User: The target is lactoylglutathione lyase from Sphingomonadales: MSSILTHLTIGSNDLKKARAFYDAILAPLGIKLIREVEGQRLAYGKDGEEGRIIIVKPINGEVASAGNGITIGLAAPSDQAVDAFYEAGLANGGKDAGEPGPRPAANNSRGAYLYDPDGNKICAFNFK

The starting minibinder is: GLENLSAEELEEIAKKRAEEYARRNYGEVDEKKLRRVTERYFMIELIAYMTYFSKKKYNSLPKEIQERIKKFAKESKIFLYFKR

Predicted starting complex, target first:
């Protein structure tokens, strides 16, 4: 099956903080830094997949802000990877947005939620 | 921050957090199950800290701990990538 997303672009106000956070939460999910343009953008991807997560300073030069009501969801390969995603985020500049646990709306799949350093909401789920 | 701590200090922090989590969520179970849950979360905490660190920091952990991390990550489908 093909992915419906080619990429996501997430605004950041501090790419060093963002790199620390995203390196840490994405690694347990098999997603690694592919390319960095210093001071401007980070690109993350997974071996064998074309999709990218792009972290960027806003092109218009204004302060990056989180979109209220947006949650970026990532696939985790196991319940333990969901837990590792969450703990890595807390250790690396993220904030709690929902502890690991079953989510009734997701058929009781284990999911966890974090805010990144700029307030963007991101989660990892191991869907049943 | 955590990047300035020794591997031994990180191990101690990971152990403390694992014990707190296990007791909070499984405090009324028998001692054997509590110990197993504690070990699981200890590995998770160490992995969380390792995805932040260089390969040098990982290599300074006791070899037994390194092997336990690798085994746990493989069995749990958790990817290990080190900076550098």
């Amino acid at each position: 099956m093909s992915s419906i997303l080619t990429h996501l672009t997430i605004g950041s106000n501090d790419l060093k903080k963002a790199r620390a956070f995203y390196d840490a939460i994405l690694a347990p999910l098999g997603i690694k830094l592919i390319r960095e343009v210093e001071g401007q953008r980070l690109a993350y991807g997974k071996d064998g997949e074309e999709g990218r997560i792009i972290i960027v300073k806003p092109i218009n030069g204004e302060v990056a802000s989180a979109g209220n009501g947006i949650t970026i969801g990532l696939a985790a390969p196991s319940d333990q990877a969901v837990d590792a995603f969450y703990e890595a985020g807390l250790a690396n500049g993220g904030k709690d947005a929902g502890e690991p646990g079953p989510r009734p709306a997701a058929n009781n799949s284990r999911g966890a939620y974090l805010y990144d350093p700029d307030g963007n909401k991101i989660c990892a789920f191991n869907f049943k | 921050g955590l990047e300035n701590l020794s591997a031994e200090e990180l191990e101690e922090i990971a152990k403390k957090r694992a014990e707190e989590y296990a007791r909070r969520n499984y405090g009324e179970v028998d001692e054997k199950k509590l110990r197993r849950v504690t070990e699981r979360y200890f590995m998770i905490e160490l992995i969380a800290y390792m995805t932040y660190f260089s390969k040098k920091k990982y290599n300074s952990l006791p070899k037994e701990i390194q092997e336990r991390i690798k085994k746990f990550a493989k069995e749990s489908k958790i990817f290990l990538y080190f900076k550098r």

Advisor: Every structure and binding outcome here is a computed prediction, not a measurement.

User: What happens to binding if we go with Tyr52Phe in the binder?

Advisor: It is predicted to weaken. Tyr52, on binder helix 2, rests against target Ala20 and Asn92. Without its hydroxyl, the binder cannot be placed reliably, so the cause is unclear. The starting design remains the incumbent.

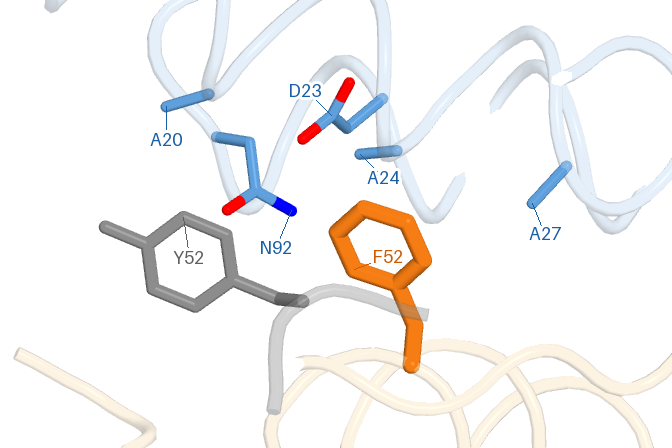
Tyr52Phe, with the old side chain gray, the new one orange, and target residues including Ala20 and Asn92 blue. Throughout, dashed lines are the polar contacts of just the one model drawn; the text counts only contacts that most of the models share.

User: Would Tyr52Phe together with Lys70Glu hold the target more firmly?

Advisor: No, far less firmly in the prediction, with no dependable bound arrangement. Binder Lys70, on helix 4, has no lasting target contact, so the contacts don't explain any added cost of reversing its charge.

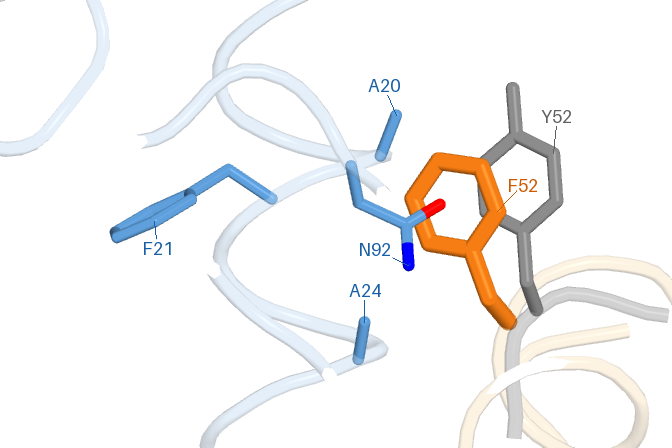
Tyr52Phe overlaid on the earlier pose, near target Ala20, Ala24 and Asn92.

User: Is it true that Leu2Tyr leaves binding unaffected?

Advisor: No, predicted binding drops sharply. Leu2, in a binder loop, only grazes target Ala91. The tyrosine design has no clear placement, and such a marginal contact hardly explains so large a loss.

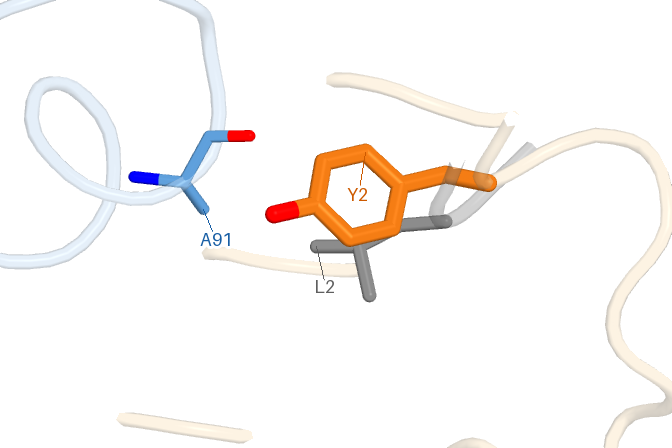
Leu2Tyr overlaid on the earlier pose, near target Ala91.

User: Is the binder worse than the incumbent after Ala48Gln and Ser76Val?

Advisor: Yes, it is expected to bind worse, and its position becomes uncertain. Binder Ala48, on helix 2, fits against target Glu87 and Ala88. Binder Ser76, on helix 4, touches target Gln80 and makes a backbone hydrogen bond to target Ser78. Either larger replacement might crowd its site.

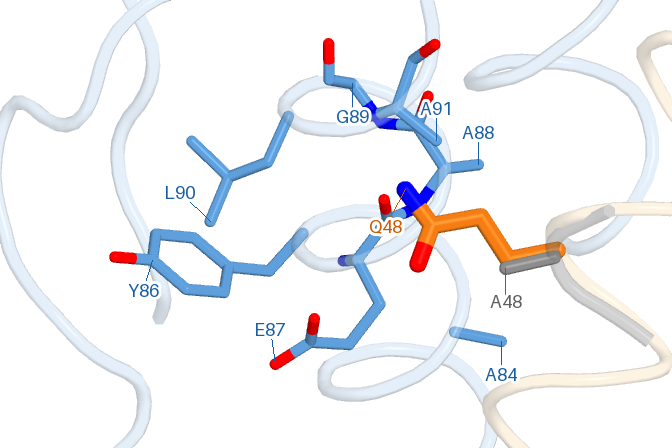
Ala48Gln overlaid on the earlier pose, near target Ala84, Glu87 and Ala88.

User: Label Arg40Lys as gain, loss or neutral for binding.

Advisor: A predicted loss. Arg40, on binder helix 2, just brushes target Gln80. Lysine keeps the positive charge, yet no convincing complex emerges, and the contacts offer no reason.

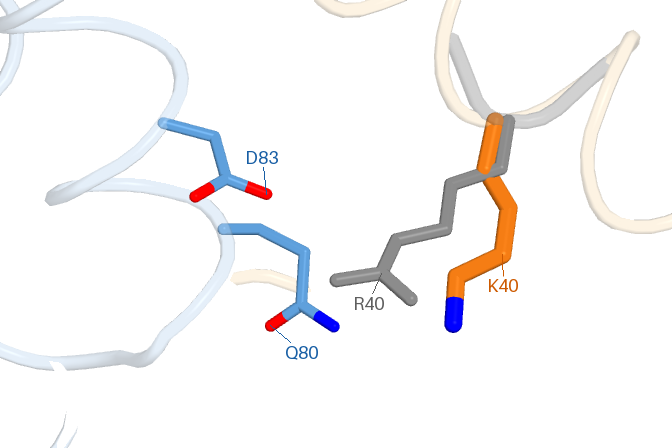
Arg40Lys overlaid on the earlier pose, near target Gln80 and Asp83.

User: Summarise the binding consequence of Arg17Phe with Arg24Phe.

Advisor: Greatly reduced binding is predicted. On binder helix 1, Arg17 forms a salt bridge with target Glu87, while Arg24 skims target Glu99. The phenylalanines remove both charges, and the design finds no reliable fit.

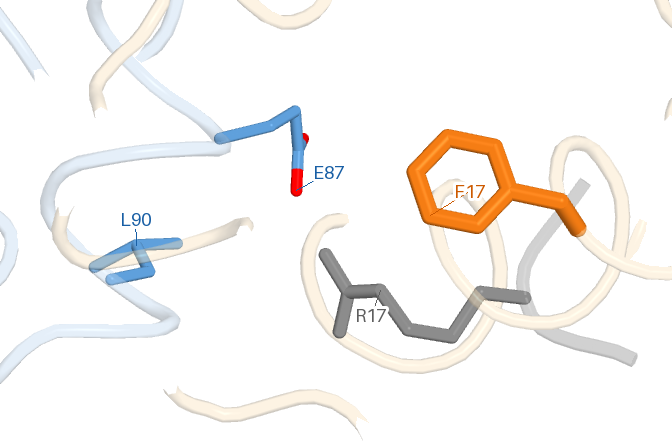
Arg17Phe overlaid on the earlier pose, near target Glu87 and Leu90.

User: What happens with Arg17Tyr alone?

Advisor: Modelled binding gets much weaker, and the placement is unresolved. Tyrosine cannot replace the salt bridge to target Glu87. That positive charge may matter because the incumbent also holds its own negative Glu45 near Glu87.

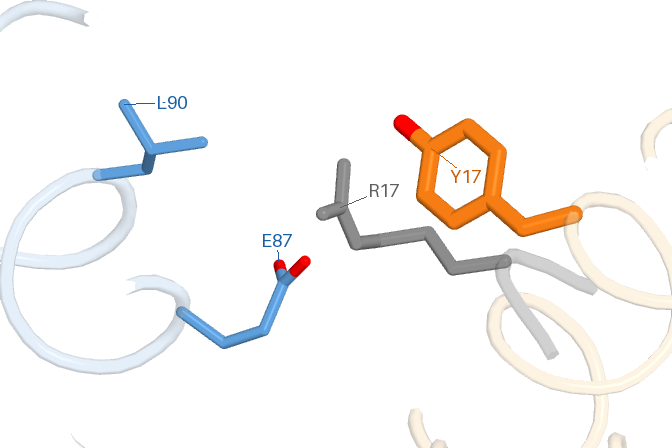
Arg17Tyr overlaid on the earlier pose, near target Glu87 and Leu90.

User: Would Glu45Tyr give a firmer hold?

Advisor: Yes, a far firmer one is predicted, and this design becomes the incumbent. On binder helix 2, tyrosine lies against target Glu87 as glutamate does, but is neutral, which probably relieves repulsion.

Elsewhere, binder Thr51 meets target Ala24, and binder Tyr52 hydrogen bonds to the backbone of target Ala91. The binder gives up its Arg17 salt bridge, its Ile78 contact with target Ala84, and its Phe79 backbone hydrogen bond to target Pro28.

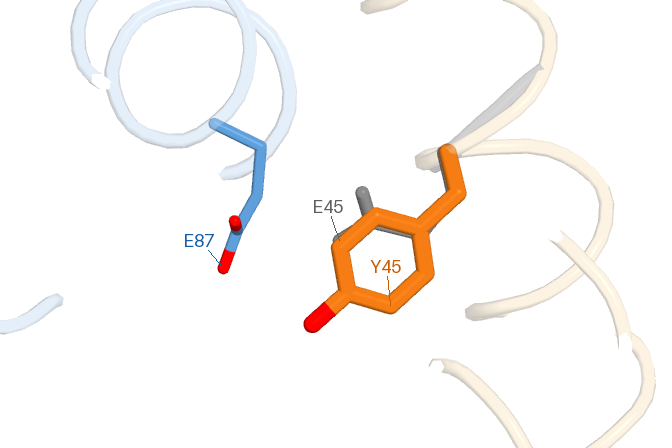
Glu45Tyr beside target Glu87.

User: Is it true that Arg40Lys with Phe79Pro makes no difference?

Advisor: No, computed binding rises, and both swaps carry forward. Binder Lys40, like the arginine, only grazes target Gln80. In the binder's tail loop, Phe79 scarcely reaches target Ala27, whereas Pro79 settles against target Gly30. The binder's Arg17 salt bridge also returns. Proline may steady the loop, but neither swap is tested alone on this background.

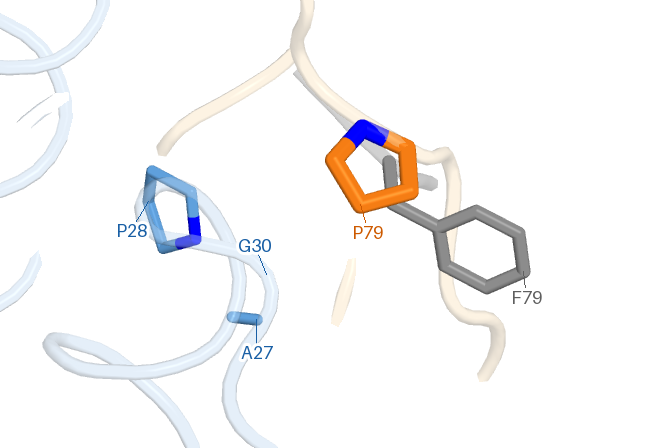
Phe79Pro beside target Ala27, Pro28 and Gly30.

User: Is the Ile44Glu design worse than the incumbent?

Advisor: Yes, its predicted binding is far worse. Ile44, on binder helix 2, covers target Gln80, Asp83 and Ala84. Glutamate yields no trustworthy pose, plausibly because it trades hydrophobic packing for a negative charge beside Asp83.

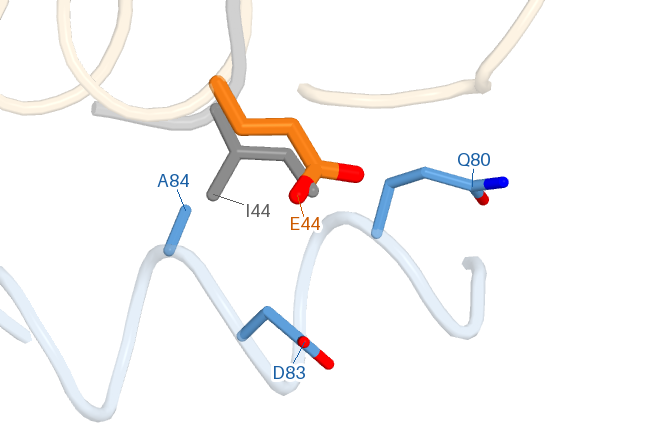
Ile44Glu overlaid on the earlier pose, near target Gln80, Asp83 and Ala84.

User: Is Arg17Tyr with Ala48Val a gain, a loss or neutral?

Advisor: A loss in modelled binding. Binder Tyr17 forfeits the salt bridge to target Glu87, while binder Val48 keeps alanine's contacts with target Ala84, Glu87 and Ala88. Binder Lys40 gains a salt bridge to target Asp83, and binder Ile44 reaches target Glu87. Either the lost charge or the extra bulk could outweigh those additions.

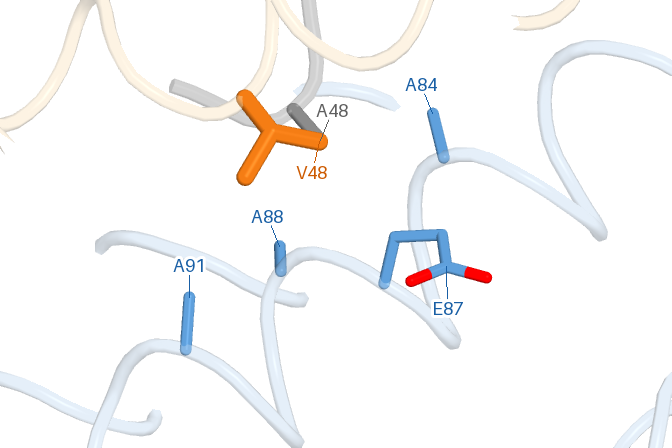
Ala48Val beside target Ala84, Glu87 and Ala88.

User: Summarise what Ile44Met does to binding.

Advisor: Predicted binding is much reduced, with no dependable placement. Methionine is hydrophobic too, but longer and more flexible, suggesting that the patch around target Asp83 and Ala84 suits isoleucine's compact, branched shape.

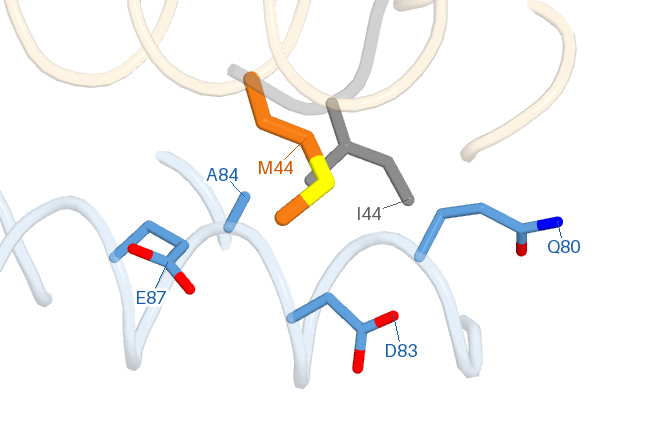
Ile44Met beside target Gln80, Asp83 and Ala84.

User: What happens if we go with Tyr49Phe?

Advisor: Computed binding is roughly unchanged, so the incumbent stays. Tyr49, on binder helix 2, touches target Glu87 and Ala91 and hydrogen bonds to Glu87. Phenylalanine keeps only the Ala91 contact. Binder Ile47 meets target Ala84, and binder Arg17 loses its salt bridge. The hydroxyl appears dispensable.

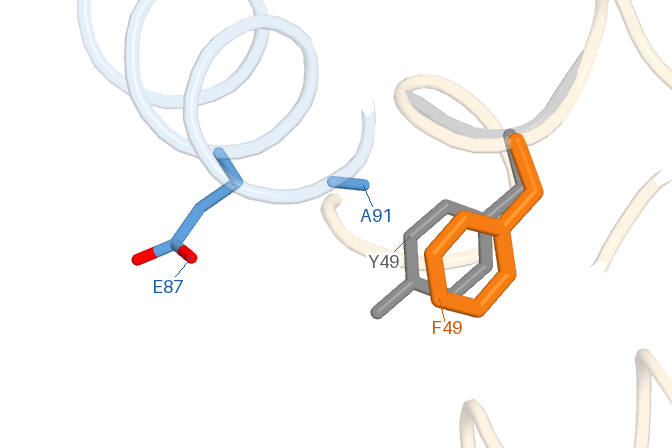
Tyr49Phe beside target Glu87 and Ala91.

User: Would this incumbent hold on more firmly with Tyr52Phe?

Advisor: Yes, more firmly by prediction, and the swap is kept. Here binder Tyr52 hydrogen bonds to target Asn92 and the Ala91 backbone. Phenylalanine packs against both instead, while the binder's Arg17 salt bridge disappears. The same swap hurts the starting design, so its value seems to depend on how the intervening swaps seat the helix.

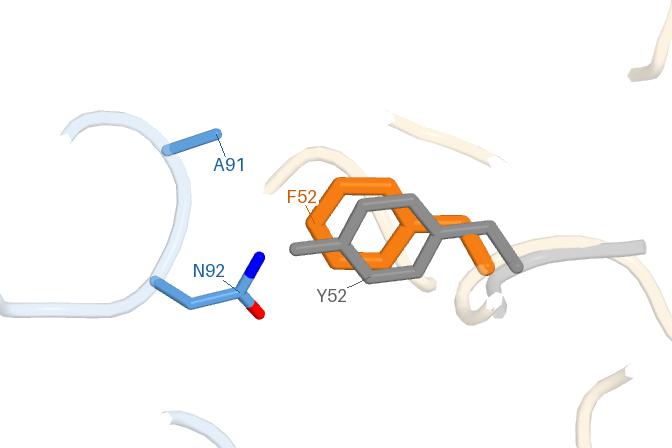
Tyr52Phe beside target Ala91 and Asn92.

User: Is binding unaffected by Ala48Leu with Lys77Phe?

Advisor: No, it is expected to fall steeply. Binder Leu48 loses alanine's contact with target Ala84, and binder Tyr49 and Phe52 both leave target Ala91. In the binder's loop, Phe77 touches target Pro77 just as lysine does. Binder Tyr41 gains target Glu87, and binder Lys40 pairs with target Asp83 but nears the target's positive Arg110. Leucine may wedge the helices apart, though it isn't tested alone.

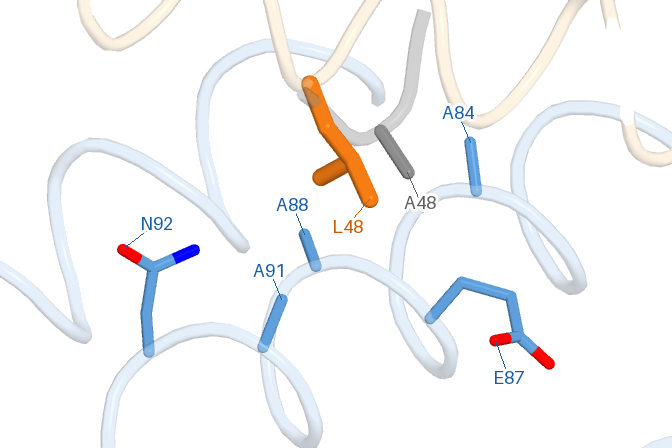
Ala48Leu beside target Ala84, Glu87, Ala88 and Ala91.

User: Is the binder worse after Lys77Leu?

Advisor: No, predicted binding is about the same, and the incumbent keeps Lys77. Both side chains lean on target Pro77, suggesting that this contact doesn't need a charge.

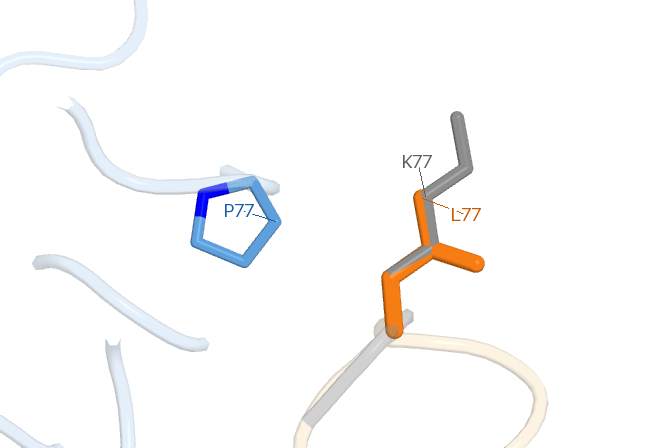
Lys77Leu beside target Pro77.

User: Label Phe52Asp as gain, loss or neutral.

Advisor: A large predicted loss. The binder's ring no longer covers target Ala91 and Asn92, and aspartate finds no stable partner, probably being too short and polar. Salt bridges from binder Arg17 and Lys83 to target Glu87 and Asp23, respectively, don't compensate, nor does binder Ile78 meeting target Gln80.

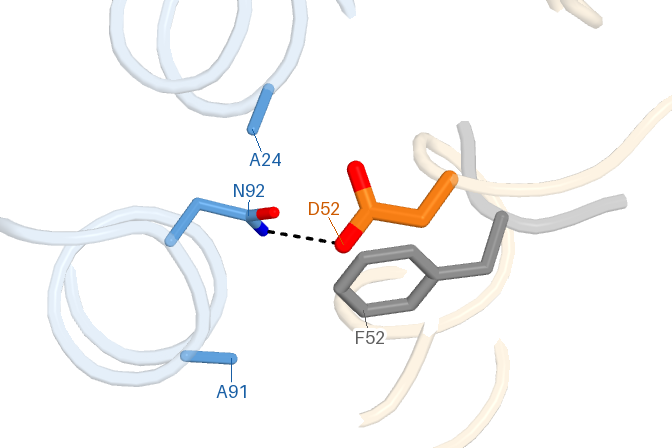
Phe52Asp beside target Ala24, Ala91 and Asn92.

User: Summarise the consequence of Phe52Gly with Tyr81Trp.

Advisor: Strongly reduced binding is predicted. Binder Gly52 has no side chain to reach target Ala91 and Asn92. In the binder's tail, Trp81 keeps tyrosine's contacts with target Ala27 and Lys32 but loses Gly30. Binder Arg17 regains its salt bridge. Harm from removing the binder's Phe52 ring would fit the aspartate result, but tryptophan may contribute.

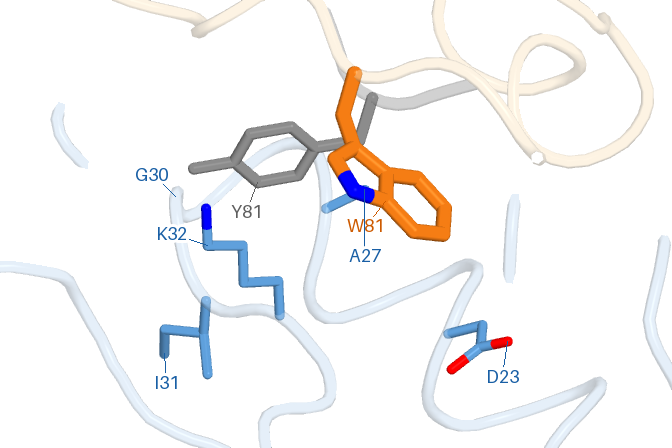
Tyr81Trp beside target Ala27, Gly30 and Lys32.

User: What happens to binding with Ile78Thr?

Advisor: It is predicted to get far weaker. Ile78, in the binder's tail loop, nestles against target Pro28 and Ala81. Threonine leaves the binder without a reliable position, perhaps because it is too small and polar for that nonpolar patch.

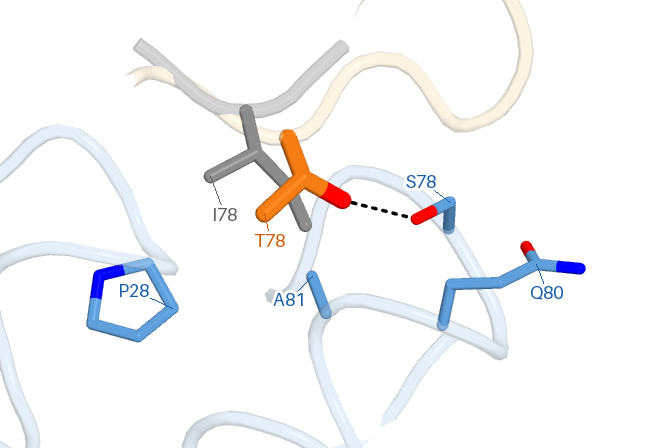
Ile78Thr beside target Pro28, Gln80 and Ala81.

User: Which design comes out best overall?

Advisor: The one carrying Arg40Lys, Glu45Tyr, Tyr52Phe and Phe79Pro, which has a confidently modelled interface and is predicted to bind far better than the start: GLENLSAEELEEIAKKRAEEYARRNYGEVDEKKLRRVTEKYFMIYLIAYMTFFSKKKYNSLPKEIQERIKKFAKESKIPLYFKR

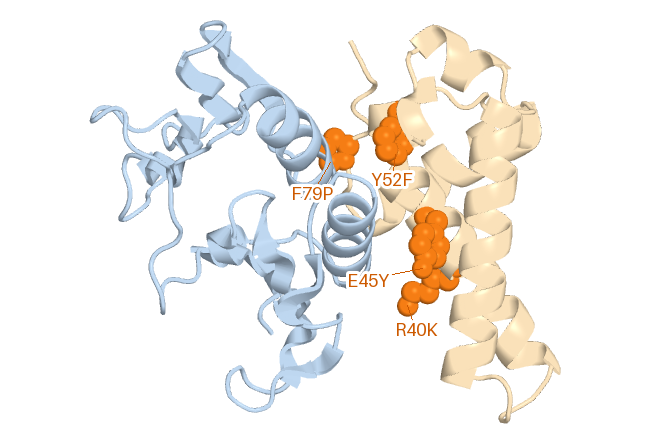
The final complex, with the target pale blue, the binder pale orange, and side chains that differ from the start as orange spheres.

User: What does this target want from a binder?

Advisor: The predictions favor a helix presenting uncharged side chains to the target stretch from Asp83 to Asn92. Binder Tyr41 and Tyr45 hydrogen bond to target Asp83 and Glu87, respectively. Branched Ile44 and small Ala48 on the binder fit around target Ala84, while binder Tyr49 and Phe52 cover target Ala91. Binder position 49 also accepts phenylalanine, and which ring suits position 52 depends on the rest of the design.

Beyond that helix, binder Phe72 and Ser76 meet target Gln80. The favored tail sets hydrophobic Ile78 against target Pro28 and Ala81, with binder Pro79 and Tyr81 over target Gly30. Binder position 77 takes lysine or leucine.

On the binder, the predictions disfavor acidic residues at 44, 45 and 52, methionine at 44 and threonine at 78. Extra bulk at 48 also looks risky, though it appears only in paired swaps. Binder Arg17 is worth keeping, since every design replacing it fares worse, even though the best model lacks its salt bridge.